User: The target is a DUF2958 domain-containing protein from Atopobiaceae.

Target sequence: MQERLIPDEVAATIPALGATEECEAPLAAVHLFTPAGGWDWYLTEYDPETGEAFGLVRGIETEWGYFSVSEMEGLNCSRGASLVERDLHFAPRPAREFE

Starting antibody Fv, with heavy and light chains each numbered sequentially: VH: EVQLEQSGAELMKPGASVKISCKATGYSFLFSFMEWIKQRPGHSLEWIGEILPLDQLPYYNEKVKGKVTFTADASSNTAYMQLSSLTSEDSAVYYCARLHGDERYWGQGTTLTVSS VL: DIELTQSPATLSVTPGDSVSLSCRASQSVDDELHWYQQKSHESPRLLIKYASYLASGIPSRFSGSGSGTDFTLSINSVETEDFGVYFCQQNYSDTYTFGGGTKLDIK

Predicted complex (target, then binder):
Amino acid sequence: MQERLIPDEVAATIPALGATEECEAPLAAVHLFTPAGGWDWYLTEYDPETGEAFGLVRGIETEWGYFSVSEMEGLNCSRGASLVERDLHFAPRPAREFE
Amino acid sequence: EVQLEQSGAELMKPGASVKISCKATGYSFLFSFMEWIKQRPGHSLEWIGEILPLDQLPYYNEKVKGKVTFTADASSNTAYMQLSSLTSEDSAVYYCARLHGDERYWGQGTTLTVSS
Amino acid sequence: DIELTQSPATLSVTPGDSVSLSCRASQSVDDELHWYQQKSHESPRLLIKYASYLASGIPSRFSGSGSGTDFTLSINSVETEDFGVYFCQQNYSDTYTFGGGTKLDIK
Repeated sequence: MQERLIPDEVAATIPALGATEECEAPLAAVHLFTPAGGWDWYLTEYDPETGEAFGLVRGIETEWGYFSVSEMEGLNCSRGASLVERDLHFAPRPAREFE
Repeated sequence: EVQLEQSGAELMKPGASVKISCKATGYSFLFSFMEWIKQRPGHSLEWIGEILPLDQLPYYNEKVKGKVTFTADASSNTAYMQLSSLTSEDSAVYYCARLHGDERYWGQGTTLTVSS
Repeated sequence: DIELTQSPATLSVTPGDSVSLSCRASQSVDDELHWYQQKSHESPRLLIKYASYLASGIPSRFSGSGSGTDFTLSINSVETEDFGVYFCQQNYSDTYTFGGGTKLDIK
């Protein structure tokens, strides 16, 4: 059973890929994380058709980049576990606050 | 396109150690389990274990605990399996494989020959 | 560990024949039983996932059935490219295992 990390109603609130290109302080609309710790993804852009996102990635290092939400969903499916979760208490805020 | 490129064949002496690499392209390396599977000539496939690059946590088949060590290097998208204290029983083809969702994609295999 | 026992060990057939290969698990694996084909000097290729679902790109002459402990891979009208070794594999336990294989030979 594959569970969606970003439901359609939430996805509709996230700018499309490229839409924040000229924005000085893009908002992180969604926060994805590992419950085991160590990784955070702050999405500023998302394409629900392809599952591709852009935003701030905090892992080994903190950097901006593209990443695949659909791949995260596939990972969870592999062992039937929530290895990556969506932060249900996250309010949108400038992504740079997490730099 | 998913590709797993494994390091080349190894000829080793008993008692030595060897490190086999598996370089991944075409998918998000962090978000897939990397498995290792052994096949001795004329034998079936033997699952050695796996590592998730995202959390760097390996899981080993109990029968190989102490023999193998898995690592994953996210900066190079490369997984490694180290075999220690080699014996002739370690002579085999070793595959890396990506498990993601319900599908497994296999590397080309690395032949290890342990000969005195 | 969950042991997977495949039978027969070898099956010799003529192209056009239909065949069934058996895989029996030492305990229930529900539907978490998968089938692979391996040709000489090649990596295994996934054929059937979850007992009965065709993997991407696999011809419809392959089909799978079963659940629990008894599973069958069927090949309807064997073609020359189908000769090789077939393995079942379970993902039910934390330690995955493969069956011993069935070799499909040309008669």

Advisor: Nothing here is measured in a lab, and every structure and outcome is a computed prediction.

User: The first trial makes heavy S28→A and L30→V, both in CDR-H1. How do they affect binding?

Advisor: Predicted binding is essentially unaltered. Heavy A28 rests against target E71 as the serine does, and heavy V30 takes over the leucine's contact with target W39. These smaller side chains apparently still reach their partners. The starting design remains the reference, the best so far, on which each trial builds.

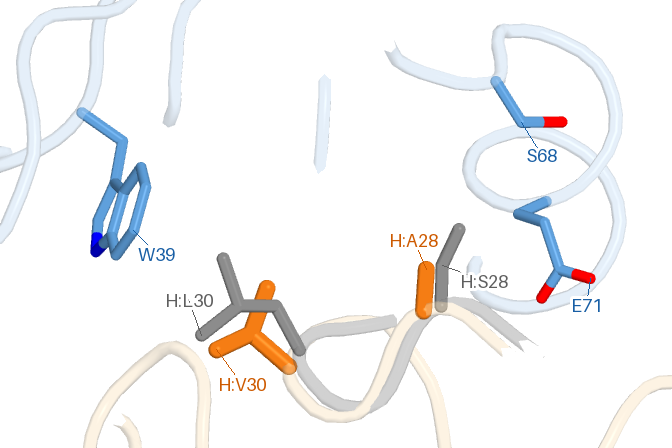
Heavy S28→A and L30→V near target W39, S68 and E71, with old side chains in gray, new ones in orange and target residues in blue. In every panel, a dashed line is a polar contact in that particular model; the text follows the consensus of the predictions, so the two can differ.

User: Should I prioritize heavy S32→R in CDR-H1 with L99→I in CDR-H3?

Advisor: No, predicted binding falls sharply. In the reference, heavy S32 only grazes target E71 and heavy L99 grazes target S78. The variant cannot be placed reliably on the target, so contacts don't explain the loss. A long arginine or a beta-branched isoleucine might disturb its loop. Neither replacement is kept.

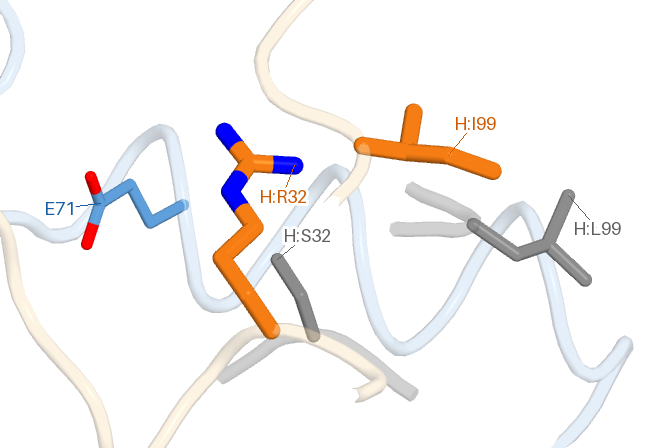
Heavy S32→R and L99→I, shown with target E71.

User: Is heavy L30→F with F31→R an upgrade over the reference?

Advisor: No, it is predicted to be a large downgrade. Heavy L30 lies against target W39, and heavy F31 nestles among target W41, E71, M72 and L75. The variant has no dependable pose. Burying a charge in that mostly hydrophobic patch could be costly even with target E71 nearby, though the added bulk at heavy 30 may also matter. The reference stands.

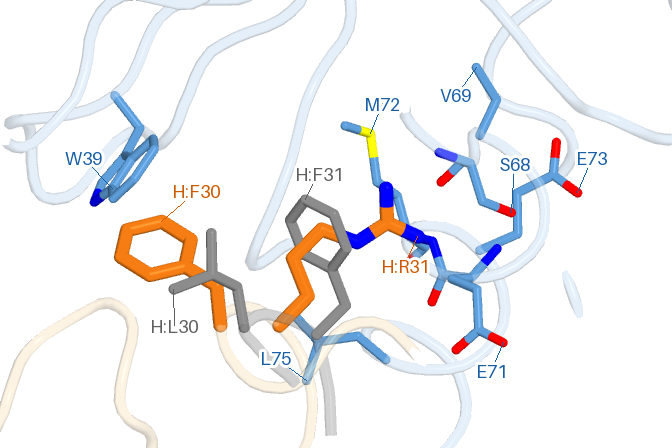
Heavy L30→F and F31→R, laid onto the reference pose near target W39, E71, M72 and L75.

User: Can I order heavy E50→D with L54→Y, in CDR-H2, without worrying about losing binding?

Advisor: No, binding is expected to drop. Heavy D50 preserves the glutamate's salt bridge to target R79. Heavy L54 touches target T34, W39 and W41, and its backbone hydrogen-bonds to W39. The tyrosine still touches T34 and W39 and bonds to T34 and the backbone of target G37, but gives up W41 and the bond to W39.

Elsewhere, heavy W47 meets target R79, and heavy F31 trades target E71 and M72 for W39. The new polar contacts seem not to repay the disturbed hydrophobic fit, but either replacement could be responsible. Both are dropped.

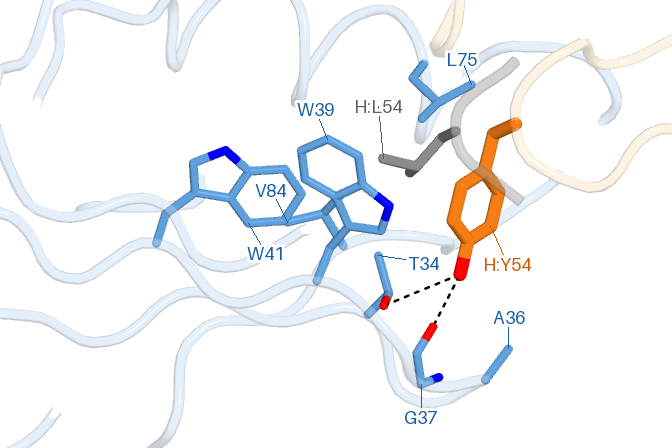
Heavy L54→Y among target T34, G37, W39 and W41.

User: What is the effect of light S93→G and D94→E, in CDR-L3?

Advisor: Modelled binding stays about the same. Both original residues only brush target R79, and neither new one makes a lasting contact. The longer acid finds no salt bridge to that arginine, which suggests these positions are peripheral. The reference is unchanged.

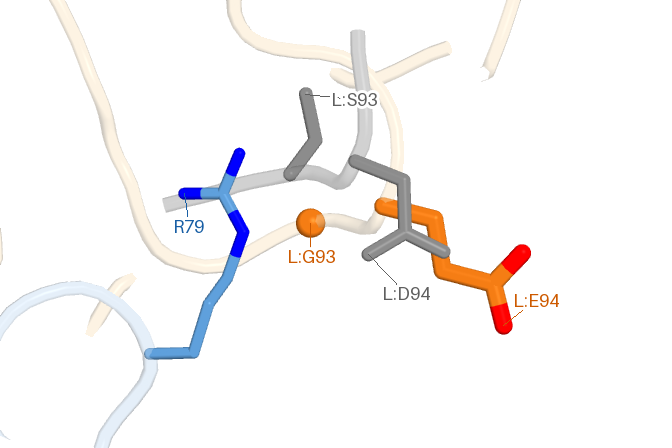
Light S93→G and D94→E near target R79.

User: Does heavy F31→L with light Y53→T deserve priority?

Advisor: Yes, predicted binding rises. Heavy L31 keeps the phenylalanine's contacts with target E71 and M72 but no longer reaches W41 or L75. Light 53, in CDR-L2, stays clear of the target as either residue.

Lost contacts don't explain a gain. A smaller side chain that is still hydrophobic may let CDR-H1 settle more comfortably against the target helix, although an indirect effect of the light replacement is also possible. Both go into the new reference.

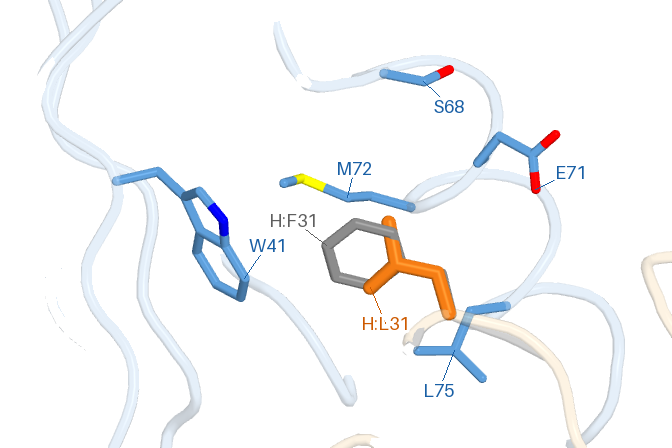
Heavy F31→L beside target W41, E71, M72 and L75.

User: Would heavy L31→W with G101→F, in CDR-H3, be an upgrade on that?

Advisor: No, the prediction is a steep downgrade, with no trustworthy pose. In the reference, heavy L31 touches target E71 and M72, while the backbone of heavy G101 hydrogen-bonds to the backbone of target G74 and to S78. Glycine, lacking a side chain, can lie very close to a helix. Large rings could plausibly crowd either site, and neither is carried forward.

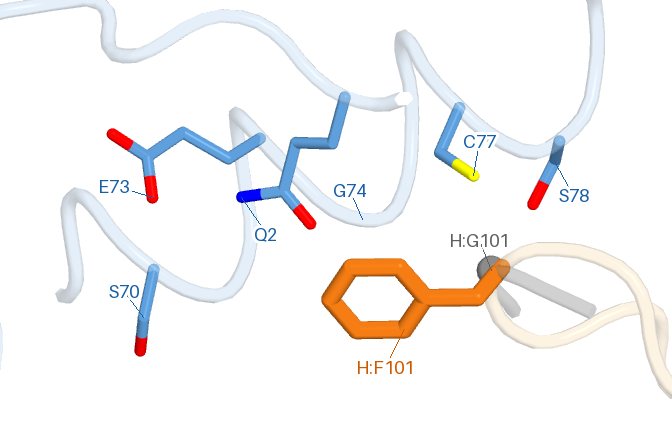
Heavy G101→F near target G74, C77 and S78.

User: Is it safe to order heavy E50→W with L52→A, both in CDR-H2?

Advisor: No, binding is predicted to drop a long way. Heavy W50 lies against target R79 but cannot form the glutamate's salt bridge. Heavy A52 loses the leucine's hold on target L75 and just skims L83. Heavy L54 picks up target T34, apparently little compensation for losing a charge pair and a hydrophobic contact together. The reference stays.

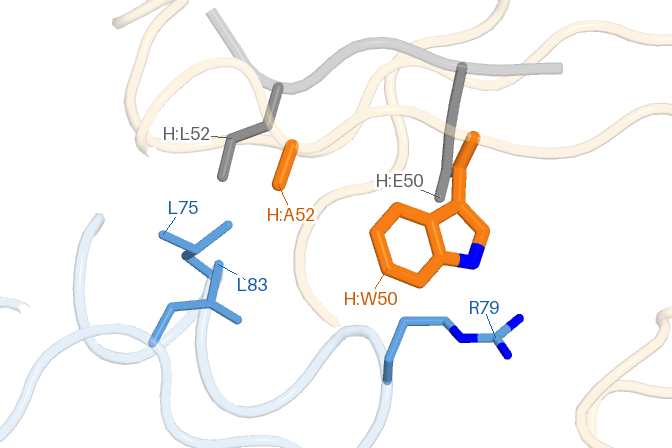
Heavy E50→W and L52→A with target L75, R79 and L83.

User: How do heavy F33→K in CDR-H1 and H100→R in CDR-H3 affect binding?

Advisor: Predicted binding suffers badly, and the variant has no reliable placement. In the reference, heavy F33 spans target L75, S78, R79 and L83. Heavy H100 touches target E71 and G74 and hydrogen-bonds to the backbone of E71. Lysine would remove a broad hydrophobic face and put a positive charge beside R79, while arginine may be too long for the histidine's place. Both are discarded, with their shares of the loss unknown.

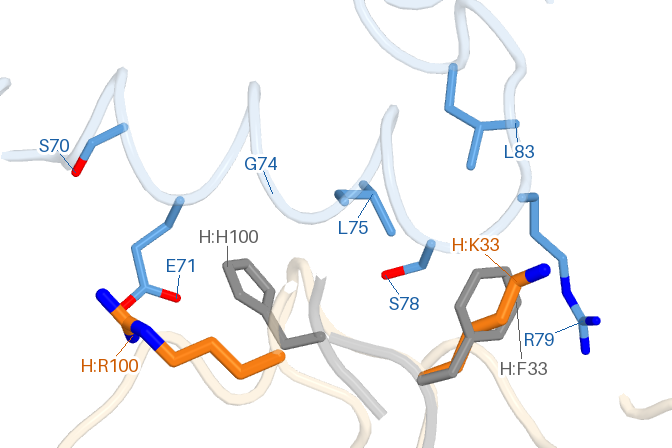
Heavy F33→K and H100→R, laid onto the reference pose near target E71, G74, L75, S78, R79 and L83.

User: Should I prioritize heavy H100→N with light Y96→W, in CDR-L3?

Advisor: Yes, binding is predicted to rise. Heavy N100 keeps the hydrogen bond to the backbone of target E71 and the contact with G74, though it no longer presses against E71. Light Y96 touches and hydrogen-bonds to target R79, whereas the tryptophan makes no persistent target contact.

These contacts don't account for the gain. The compact amide may fit the helix better, or the tryptophan may support the loops from behind. The pair becomes the new reference.

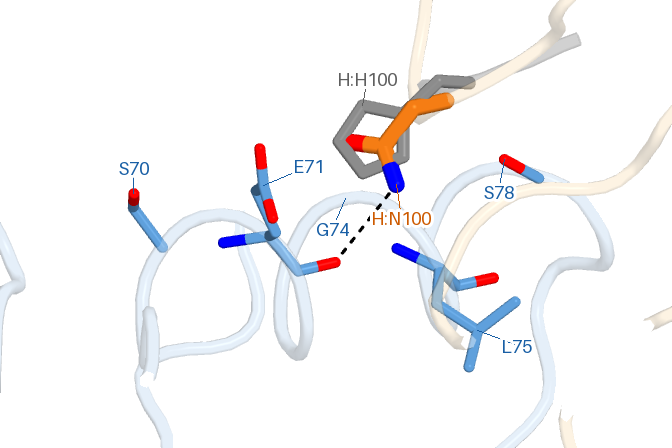
Heavy H100→N beside target E71, G74 and L75.

User: Is heavy L52→A with L99→N an upgrade?

Advisor: No, it is a large predicted downgrade. Heavy L52 rests on target L75, but alanine only brushes L75 and R79. Heavy L99 sits against target S78 in this reference, and asparagine lets go of it. Heavy L54 gains target T34 but loses its backbone bond to W39, and the hydrogen bonds that heavy S28 now makes to target E71 disappear. Removing both leucines seems to loosen the wider interface, so they stay.

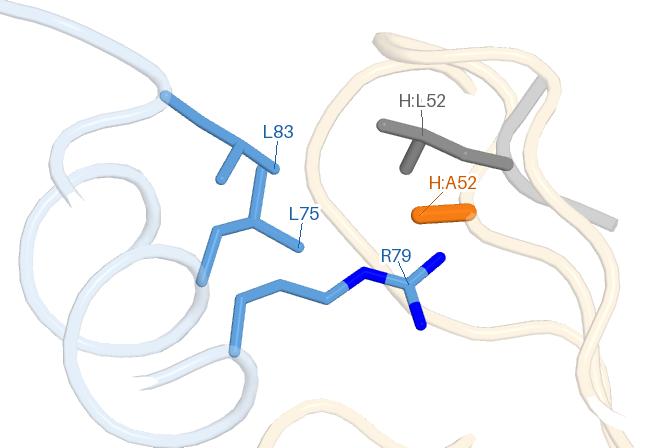
Heavy L52→A near target L75, R79 and L83.

User: Can I order heavy L99→N with G101→L and expect to keep binding?

Advisor: No, a severe drop is predicted. Neither new residue holds the target, so the contact of heavy 99 with target S78 and the backbone bonds of heavy 101 to G74 and S78 all go. The antibody shifts: heavy L31 reaches target L75 and heavy S75 meets target I60, while heavy S28 loses target E71 and heavy F33 loses L83. This suggests that CDR-H3 helps set the whole pose. Neither replacement is adopted.

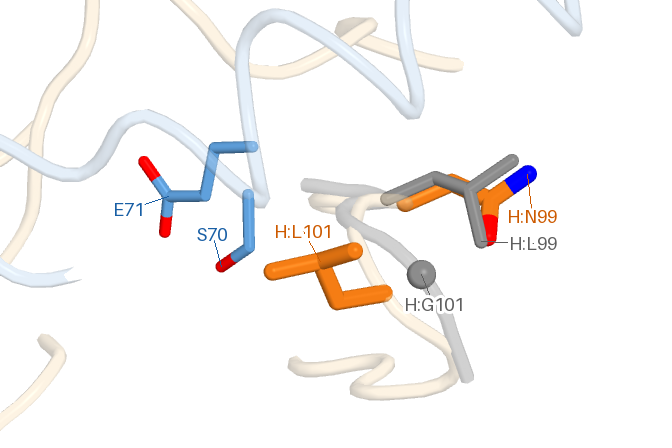
Heavy L99→N and G101→L, with the reference laid onto the variant's pose near target S70 and E71.

User: What do heavy G101→E and light E32→N, in CDR-L1, do to binding?

Advisor: Modelled binding suffers greatly. Heavy E101 loses the glycine's bonds to target G74 and S78, and light 32 has no stable target contact before or after. The pose moves, with heavy S28 and L31 leaving target E71. Heavy L31 finds target L75, heavy L54 finds L83, and heavy D55 forms a salt bridge with R79.

The likelier cause is a side chain added where glycine hugs the helix, though the light replacement is not tested separately. The reference holds.

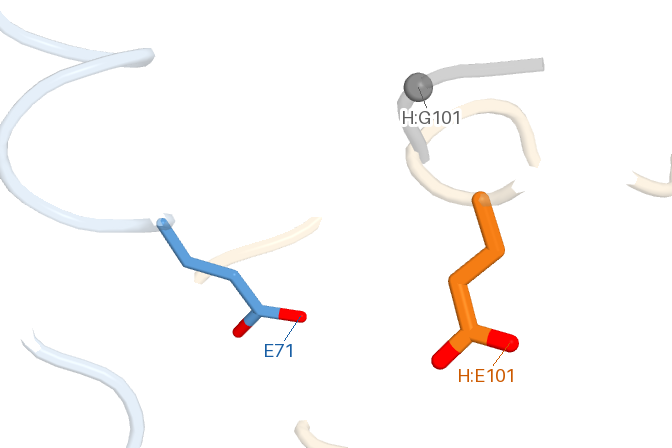
Heavy G101→E, with the reference laid onto the variant's pose near target E71.

User: Is heavy S28→T with L99→N worth prioritizing?

Advisor: No, predicted binding falls steeply. Threonine retains the serine's backbone and side-chain hydrogen bonds to target E71, while heavy N99 again loses target S78. Heavy F33 slips off target S78 and L83, and heavy L54 gains T34 but loses its bond to W39.

Every variant with L99→N fares far worse, here even beside a conservative replacement. That points to the leucine as a support for its neighbours, although it is never changed alone. Both replacements are dropped.

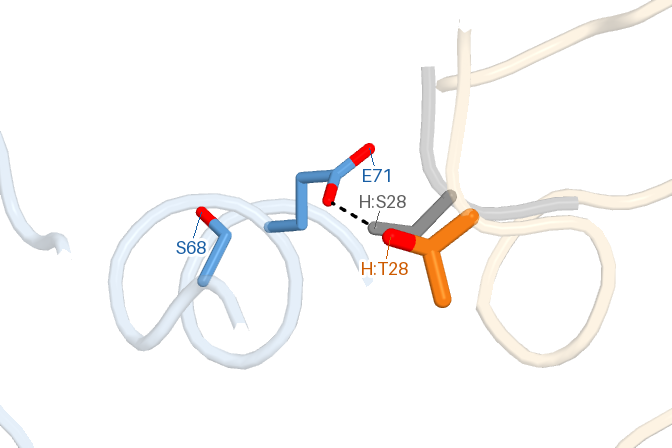
Heavy S28→T beside target S68 and E71.

User: Is heavy S28→Y with G101→F an upgrade over the reference?

Advisor: No, it is predicted to be a major downgrade. Heavy Y28 lies against target F67 and E71 and keeps the backbone bond to E71, but loses the side-chain bond. Heavy F101 touches target G74 and C77 and still bonds to S78, yet the backbone bond to G74 is gone, and heavy L99 leaves S78. The extra ring contacts appear not to make up for the lost hydrogen bonds and close fit. The reference is retained.

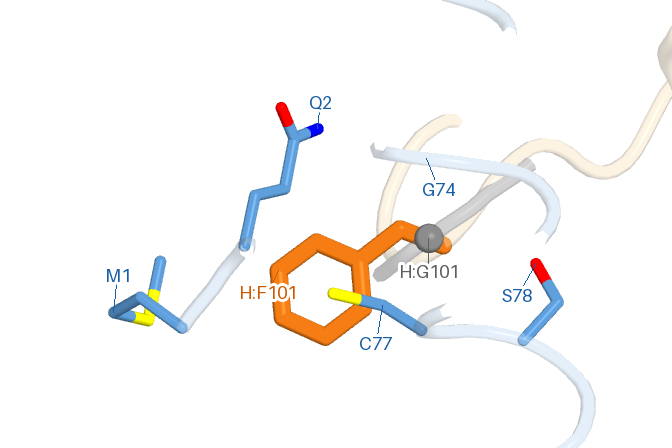
Heavy G101→F near target G74, C77 and S78.

User: Which design is best overall?

Advisor: It is the one carrying heavy F31→L and H100→N with light Y53→T and Y96→W. Its modelled interface is confident, and its predicted binding is far better than the starting design's.

Final sequence: VH: EVQLEQSGAELMKPGASVKISCKATGYSFLLSFMEWIKQRPGHSLEWIGEILPLDQLPYYNEKVKGKVTFTADASSNTAYMQLSSLTSEDSAVYYCARLNGDERYWGQGTTLTVSS VL: DIELTQSPATLSVTPGDSVSLSCRASQSVDDELHWYQQKSHESPRLLIKYASTLASGIPSRFSGSGSGTDFTLSINSVETEDFGVYFCQQNYSDTWTFGGGTKLDIK

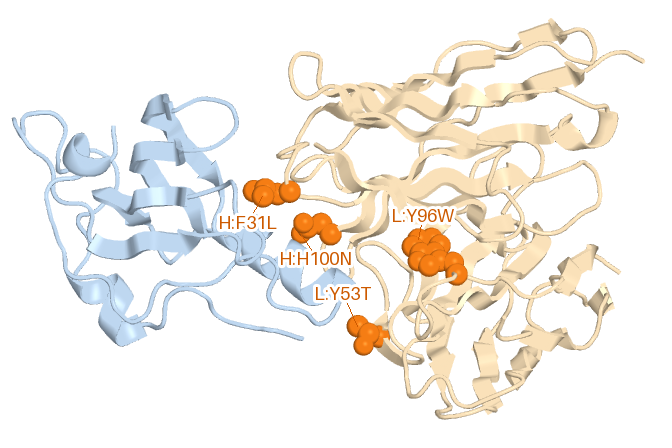
The whole final complex, with the target in pale blue, the antibody in pale orange and side chains that differ from the start as orange spheres.

User: What does this target want from a binder?

Advisor: The predictions favor a close heavy-chain fit along the target helix from E71 to R79, with a charge partner at each end: heavy R98 for target E71 and heavy E50 for target R79. Between them, they favor glycine at heavy 101, bonding through its backbone to target G74 and S78, and a compact polar residue such as asparagine at heavy 100. Serine at heavy 28 adds hydrogen bonds to target E71.

Hydrophobic side chains carry the rest: heavy L31 against target E71 and M72, heavy F33 across target L75, S78, R79 and L83, heavy L52 on target L75, and heavy L99 on target S78. Heavy L30 and L54 cover target W39, with L54 also reaching W41. The light chain makes no steady contact in the best design.

Because the replacements come in pairs, each preference is an inference. The predictions argue against adding a side chain at heavy 101, placing positive charge at heavy 31 or 33, shrinking heavy 52, making heavy 99 polar or removing the acid at heavy 50. They favor modest side chains that preserve the close fit over bulky ones that add contacts.